# Fitting a minibinder to a Lactobacillus N-acetyltransferase

Our target is an N-acetyltransferase from Lactobacillus. The site we are looking at combines strands bearing acidic and aromatic side chains, a largely hydrophobic loop, and a charged patch where another loop meets a helix.

Here is the target: MESERIYLRPVGPEDAELLLSWGQDPYYQETAGFAHYRNLPEAQEGALAYQQRPASYMICLKKGQAIGLLELYPRDGQSRELGFLLDKKYQGQGYMTESINCLLGEAFKDPEIKEIWAGCRANNLRPQHLLQKLGFRQMYEVDYRQIPPFLDFSAKYYLLKRSE

And here is our starting minibinder, 87 residues long: MIARYISRDLLIALAKLIGPIPNQKLLEKLRKTNPEFKELFDKAKKAFKEYEEAQYSDDKELRKKKEKELKEALKKAKKLKEELLKQ

The two are predicted to dock like this:
């Protein structure tokens, strides 16, 4: 899959060091829900797990530098969940918008995929604004802090339906 | 930081059990009035605490085991919740 400035490729073992760097920075866990990796072996296992998923991709510049991660996670037969992460150094330049449009354009070629969901922590406005610009609509919020609490945040869930 | 290490699978399972904010009052009522649901919900909460504690362990198989146990406990509690709400 390819667009003006980026291409999407499967995650591979060569990505383990980059995944480790994201997985050790709390910023990416807090803003994108990215995994925590303690060391390179854990990140190597993570890379293999992503590689085995049907729709997990590295976002790469045309010259080959990987700058982010993009996936459609299975939910139900007709729905998927969008997960996305962009390296801090490349934020604010429209790369994620370009990449998600590329992925969704390909995904919607499958007539069985009718709904794309995305969840964001309620206090994290940047991904919410991105989703709104992409045409996602907020559908509901879950407060995980309620009795008894499981987590220390609430999350807003956004939906994009297939265009007719 | 245990709270920072929650997979999307677990978040989906939690969202399905907890439900949207308008429905959480109903969840609390079910917990108070149905002993079987309270037991399953409490088991899911215990499994969540054990999952969080396992994230401090170097034992990879323990972490995988606790994640699997948590997913199953959430699924069972959610299934009973849905059956009770259909009545």
């Amino acid at each position: 899959m390819e667009s003006e400035r980026i291409y999407l490729r499967p995650v591979g073992p060569e990505d383990a060091e980059l995944l480790l760097s994201w997985g050790q920075d709390p910023y990416y866990q807090e803003t994108a829900g990215f995994a925590h990796y303690r060391n390179l072996p854990e990140a190597q296992e993570g890379a293999l797990a992503y590689q085995q998923r049907p729709a997990s991709y590295m976002i790469c510049l045309k010259k080959g530098q990987a700058i982010g991660l993009l996936e459609l996670y299975p939910r139900d037969g007709q729905s998927r969940e969008l997960g996305f992460l962009l390296d801090k150094k490349y934020q604010g330049q429209g790369y994620m918008t370009e990449s998600i449009n590329c992925l969704l354009g390909e995904a919607f070629k499958d007539p069985e995929i009718k709904e794309i969901w995305a969840g964001c922590r309620a206090n994290n406005l940047r991904p919410q604004h991105l989703l709104q610009k992409l045409g996602f609509r907020q559908m509901y919020e879950v407060d995980y802090r309620q009795i008894p609490p499981f987590l220390d945040f609430s999350a807003k869930y956004y939906l994009l339906k297939r265009s007719e | 930081m245990i709270a920072r290490y929650i997979s999307r699978d677990l978040l989906i399972a939690l969202a399905k059990l907890i439900g949207p904010i308008p429905n959480q009052k109903l969840l609390e009522k079910l917990r108070k009035t149905n002993p079987e649901f309270k037991e399953l919900f409490d088991k899911a909460k215990k499994a969540f605490k054990e999952y969080e504690e396992a994230q401090y362990s170097d034992d990879k198989e323990l972490r995988k085991k606790k994640e699997k146990e948590l997913k199953e406990a959430l699924k069972k509690a959610k299934k009973l919740k849905e059956e009770l709400l259909k009545q």

Every structure and binding outcome here is a computer prediction, with nothing measured at the bench. Each mutant is built from, and compared with, the best design so far, which we call the current lead.

## 1. Y5I

We begin in the binder's opening loop, where Tyr5 rests against the target's Ala35 and His36 and hydrogen-bonds to the His36 backbone. With isoleucine here, predicted affinity falls, so we keep tyrosine. The mutant cannot be placed reliably on the target, perhaps because isoleucine offers neither the ring nor the hydroxyl.

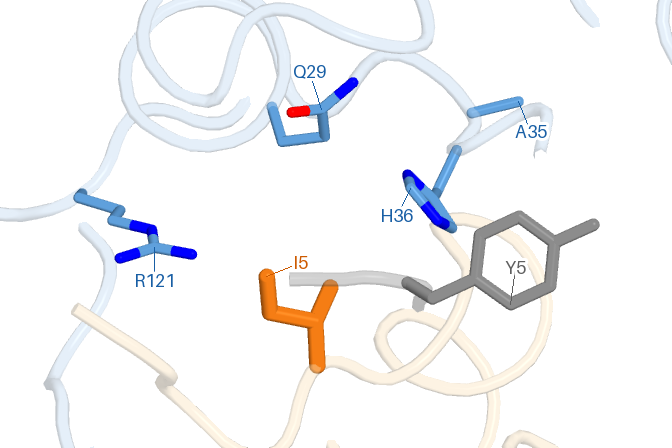
Y5I is laid onto the earlier pose, with the old side chain gray, the new one orange, and target residues, including Ala35 and His36, blue. Only one of the repeated predictions is pictured each time, with dashes for its possible hydrogen bonds; the text counts only contacts that most of the models share.

## 2. K16I and K45Y

Here we replace two binder lysines. Lys16 has no consistent partner, while Lys45 lies against the target's Pro148 and Phe150 and hydrogen-bonds to the Pro149 backbone. This mutant is a poorer predicted binder, and we drop it. Its position is uncertain. Losing that hydrogen bond may matter, but we cannot separate the two mutations.

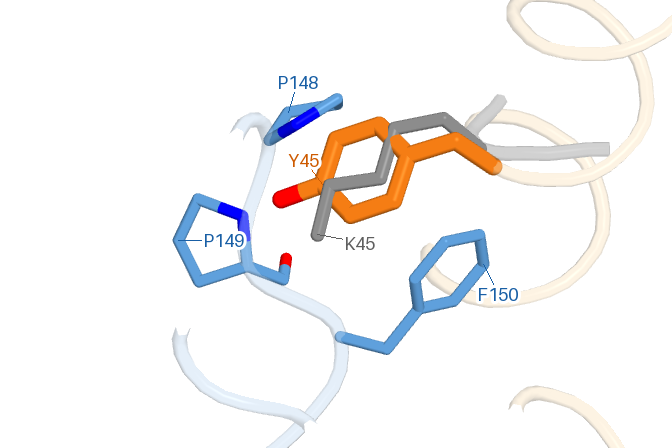
K45Y is overlaid on the earlier pose beside target Pro148, Pro149 and Phe150.

## 3. I12R

In the binder's first helix, Ile12 touches the target's Tyr73 and Glu81. What does arginine do here? The modelled interaction gets much stronger, and this mutant becomes the current lead.

Arg12 keeps the Tyr73 contact, forms a salt bridge with Glu81 and hydrogen-bonds to the target's Pro74 backbone. Pairing with the acid probably outweighs two apparent costs: the arginine lies against the target's positive Arg75, and binder Leu11 loses a backbone hydrogen bond to target Tyr144.

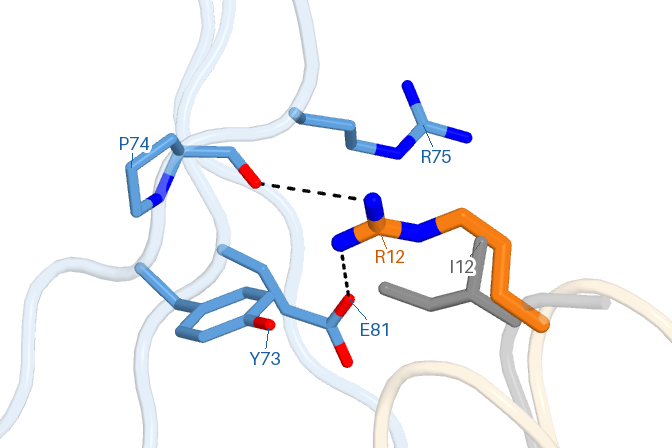
I12R appears among target Tyr73, Pro74, Arg75 and Glu81.

## 4. L11V

Next door, binder Leu11 leans on the target's Tyr144. Shortening it to valine is strongly disfavored by the calculation, so leucine stays. No dependable arrangement emerges. Valine may fall short of the ring, and its branching close to the backbone suits a helix less well.

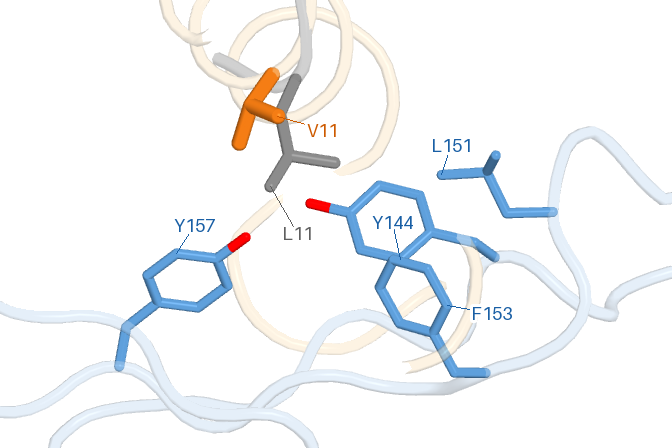
L11V is laid onto the earlier pose near target Tyr144, Leu151, Phe153 and Tyr157.

## 5. D9N

Binder Asp9 touches the target's Tyr73 and hydrogen-bonds to it. Asparagine keeps the shape and removes the charge. Predicted affinity falls sharply, and we retain aspartate. The mutant's placement is unclear, but a carboxylate is plausibly the better acceptor for the tyrosine hydroxyl.

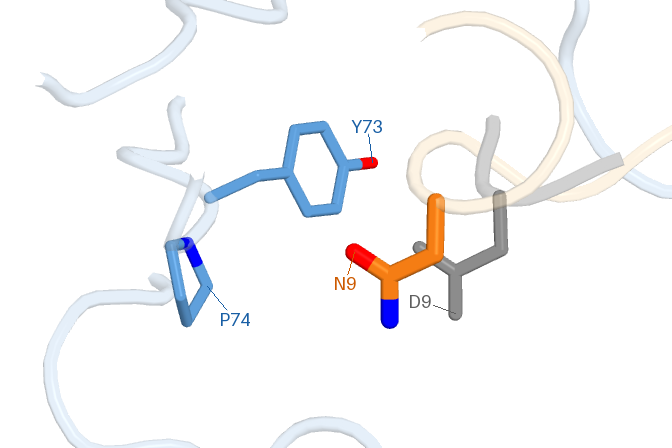
D9N is shown with target Tyr73 and Pro74.

## 6. Y5I

Now we see Y5I with Arg12 present. In this background, binder Tyr5 sits against the target's Phe34 and Ala35. The mutant is far inferior by the score and is set aside. Again it has no trustworthy placement, which suggests that this target loop prefers a broad ring to a compact, branched side chain.

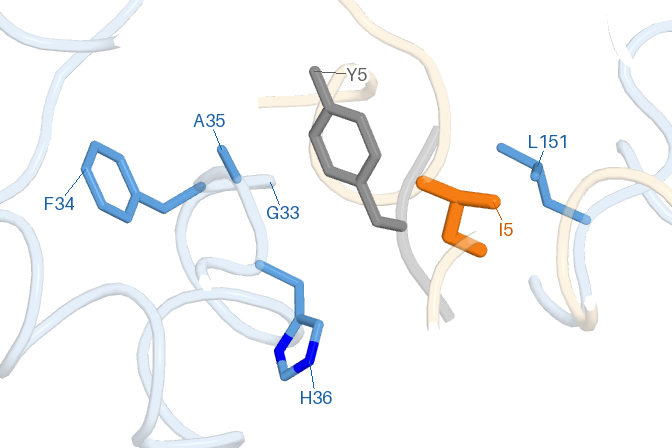
Y5I is shown near target Phe34, Ala35 and His36.

## 7. R12V

Valine now replaces binder Arg12, which contacts the target's Tyr73, Pro74 and Arg75 and pairs with Glu81. We get a much poorer predicted binder, and arginine remains. The prediction cannot settle on a complex. Like the original isoleucine, valine cannot form a salt bridge, so this position seems to reward reach and positive charge.

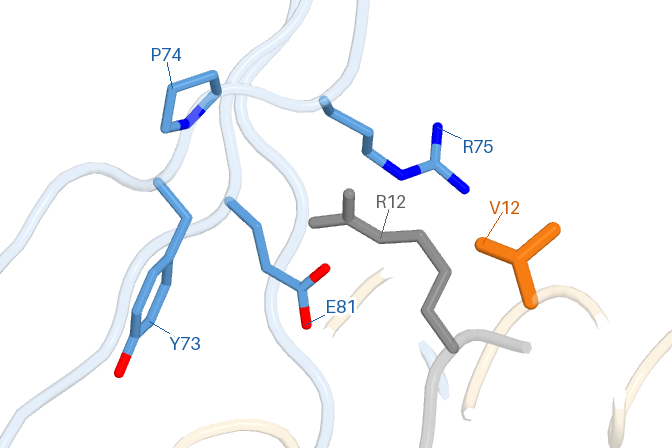
R12V appears beside target Tyr73, Pro74, Arg75 and Glu81.

## 8. L27I

Let's move to the binder's second helix, where Leu27 makes no lasting contact with the target. With its isomer isoleucine, predicted affinity rises, and we carry the mutation forward.

Ile27 meets the target's Ile147. So do binder Phe41 and Gln24, the latter giving up its contact with target Gln146. The changed branching probably lets these side chains gather more closely around Ile147.

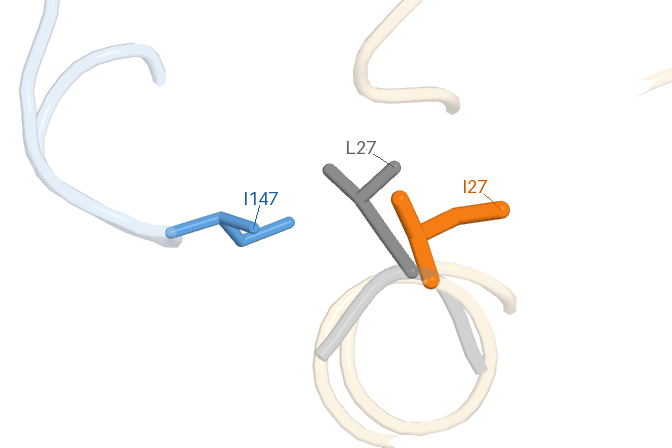
L27I is shown with target Ile147.

## 9. Q55K

Gln55, in the binder's third helix, hydrogen-bonds through its backbone to the target's Arg38. With lysine here, the modelled interaction gets much weaker, so we keep glutamine. We have no reliable geometry, and a backbone bond does not explain a side-chain preference. Repulsion from Arg38 is one possibility.

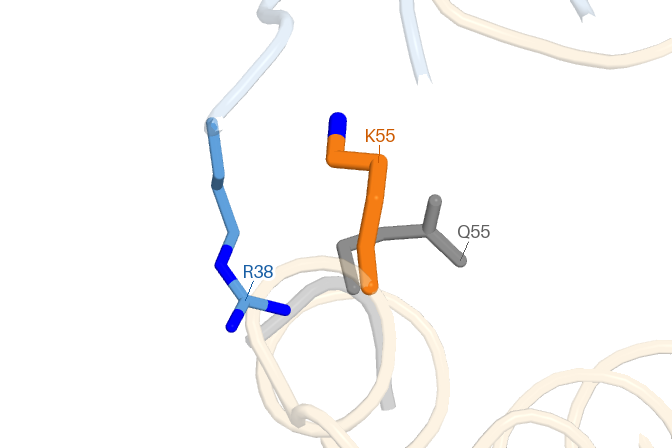
Q55K appears with target Arg38.

## 10. A15L

Back in the first helix, the binder's small Ala15 sits against the target's Tyr144. Leucine proves far inferior by the score and is not kept. It touches target Val142 and Tyr157 instead, while binder Arg8 loses its packing against target Glu81 and binder Lys45 its hydrogen bond to target Pro149. The extra bulk may nudge the binder out of position.

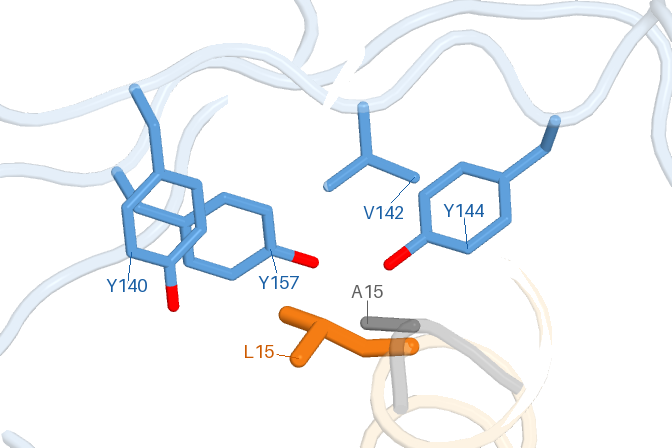
A15L is shown among target Tyr140, Val142, Tyr144 and Tyr157.

## 11. L14N and Q24K

Binder Leu14 lies against the target's Tyr144 and Phe150, while binder Gln24 touches target Ile147 and hydrogen-bonds to the Asp143 backbone. The calculation strongly disfavors this pair of mutations, and the current lead stands. The binding geometry is unresolved. A polar asparagine probably suits those rings poorly, though Q24K could also be responsible.

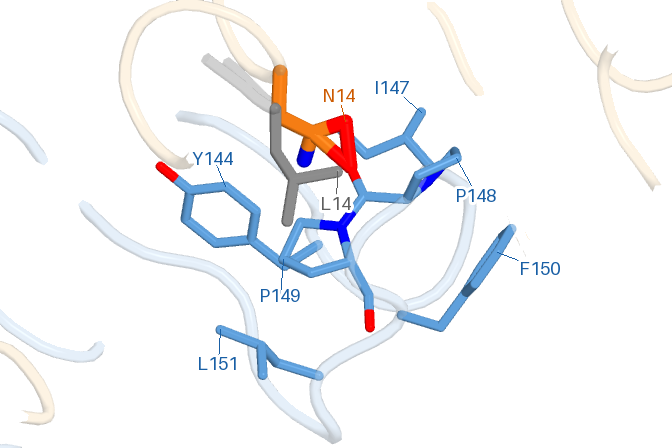
L14N is shown with target residues including Tyr144 and Phe150.

## 12. I2K and L14I

Binder Ile2, which has no regular target partner, becomes lysine, and Leu14, against the target's Tyr144 and Phe150, becomes isoleucine. Predicted affinity rises substantially, and both mutations join the current lead.

Lys2 forms a salt bridge with target Asp152, and Ile14 keeps both aromatic partners. Binder Leu17, Ile21 and Gln24 also gain contacts with target Phe150, Val142 and Gln146, respectively. Charge pairing and closer packing may both help, but neither mutation is tested alone.

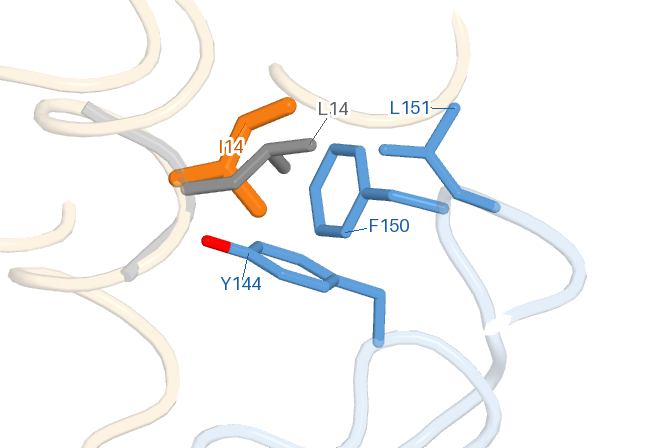
L14I appears beside target Tyr144, Phe150 and Leu151.

## 13. I18F

Binder Ile18 nestles among the target's Val142, Tyr144 and Phe150. Phenylalanine is also hydrophobic, but larger and flatter. The result is a much poorer predicted binder, so isoleucine stays. No convincing placement emerges, possibly because the rigid ring does not fit this space.

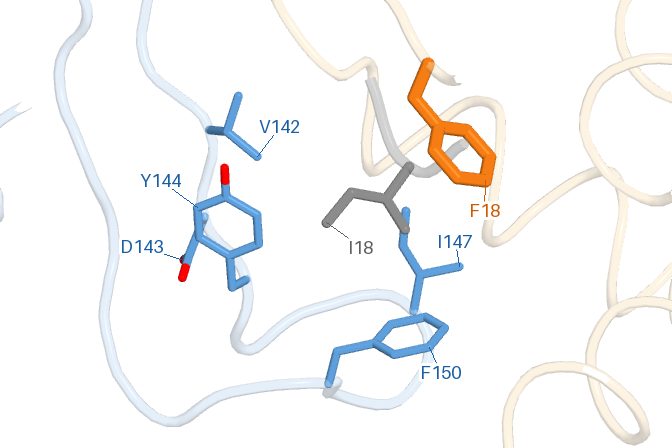
I18F is overlaid on the earlier pose near target Val142, Tyr144 and Phe150.

## 14. I18R and Q24N

Now arginine replaces Ile18 in that same hydrophobic cluster. Asparagine replaces binder Gln24, which touches the target's Gln146 and Ile147 and hydrogen-bonds to the Asp143 backbone. The modelled interaction gets far weaker, and we keep neither.

The binder sits differently. Arg18 contacts target Ile147 and Pro148, hydrogen-bonding to the proline's backbone, while Asn24 touches Val142 and Asp143 and retains the backbone bond. Burying a charge may be too costly in the old arrangement, although the shorter Asn24 could contribute.

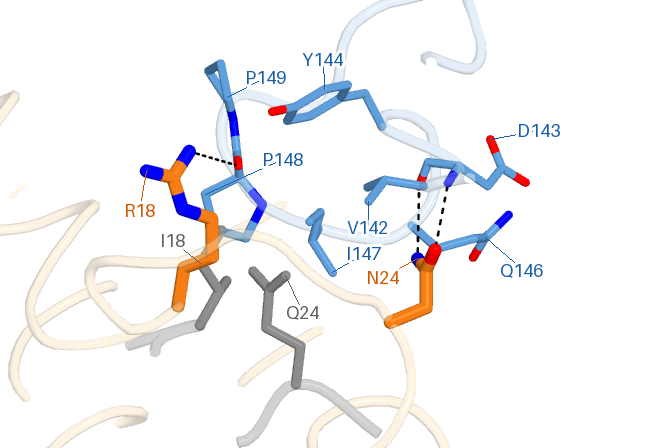
I18R and Q24N are shown near target Val142, Asp143, Ile147 and Pro148, with the old binder laid onto the new pose.

## 15. G19M

Gly19, in the loop after the binder's first helix, only grazes the target's Val142. With methionine, predicted affinity falls steeply, and the current lead is unchanged. Met19 does rest on Val142, but binder Asp9 lets go of target Tyr73, and binder Ala15 of target Tyr144. Accommodating the side chain seems to disturb the helix's fit.

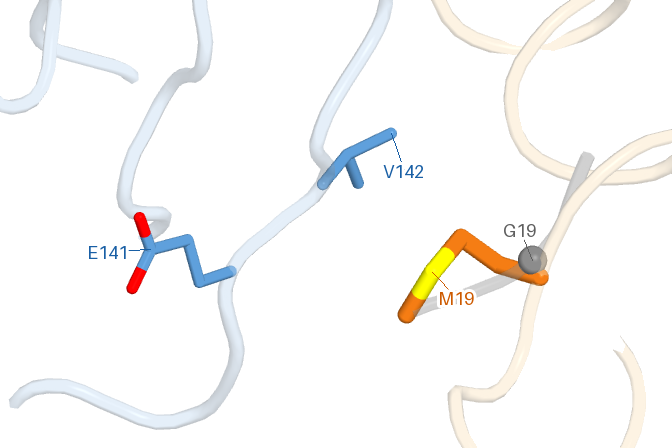
G19M appears with target Glu141 and Val142.

## 16. G19W

What about tryptophan in place of that glycine, at the edge of the target's Val142? It is heavily disfavored by the calculation, and glycine remains.

Trp19 reaches target Tyr140 and Val142, and some contacts appear elsewhere. However, binder Lys2 loses its salt bridge to target Asp152, and binder Arg4 its hold on target His36. Both replacements suggest that bulk here, or the loss of glycine's flexibility, disrupts distant contacts.

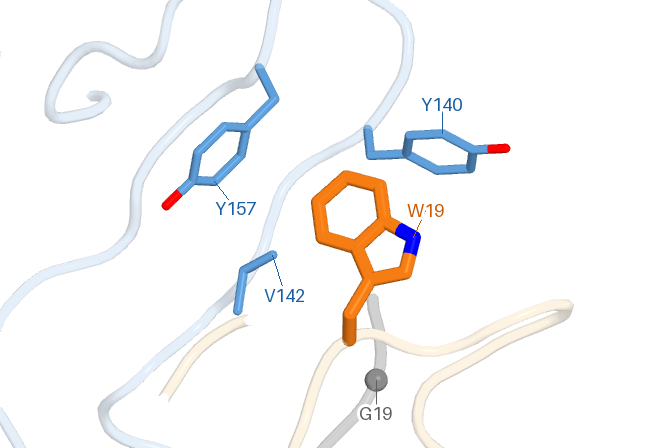
G19W is shown beside target Tyr140, Val142 and Tyr157.

## What this target wants

Our best design carries I2K, I12R, L14I and L27I. It is a far better predicted binder than the start, and its interface is modelled with confidence.

Here is its sequence: MKARYISRDLLRAIAKLIGPIPNQKLIEKLRKTNPEFKELFDKAKKAFKEYEEAQYSDDKELRKKKEKELKEALKKAKKLKEELLKQ

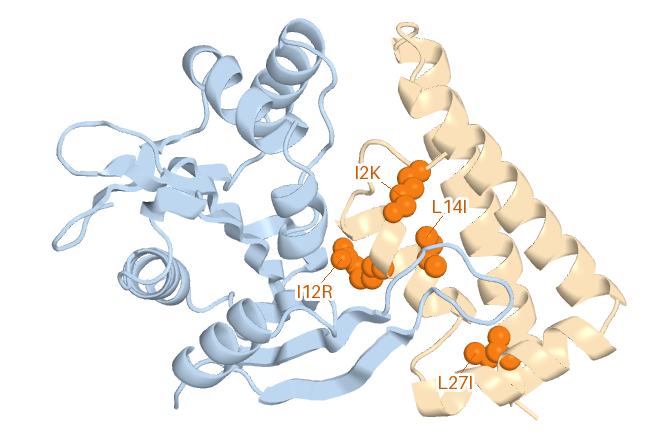
The whole final complex has the target in pale blue and the binder in pale orange, with side chains that differ from the start as orange spheres.

So what should you take away? Facing the target's strands, the predictions favor matched polar partners: arginine at binder position 12 for Glu81, and aspartate at 9 for Tyr73. Binder Arg8 and Lys2 add salt bridges to target Glu71 and Asp152, though their individual contributions are untested.

Along the target's stretch from Val142 to Leu151, the predictions favor closely fitted aliphatic side chains on the binder: leucine at 11, alanine at 15, and isoleucine at 18 and 27. Isoleucine at 14 is favored in combination with Lys2. Binder Phe41, Lys45 and Phe48 surround target Phe150, while binder Ile21 and Gln24 hydrogen-bond to the target's backbone. Elsewhere on the binder, tyrosine at 5, glycine at 19 and glutamine at 55 are preferred to the alternatives tried.

The calculations argue against extra bulk at binder positions 15, 18 and 19, valine at 11 or 12, and lysine at 55. Less certainly, since those mutations come in pairs, they also discourage polar residues at 14 and 18. And when a larger side chain gains a contact, check what the rest of the modelled interface gives up for it.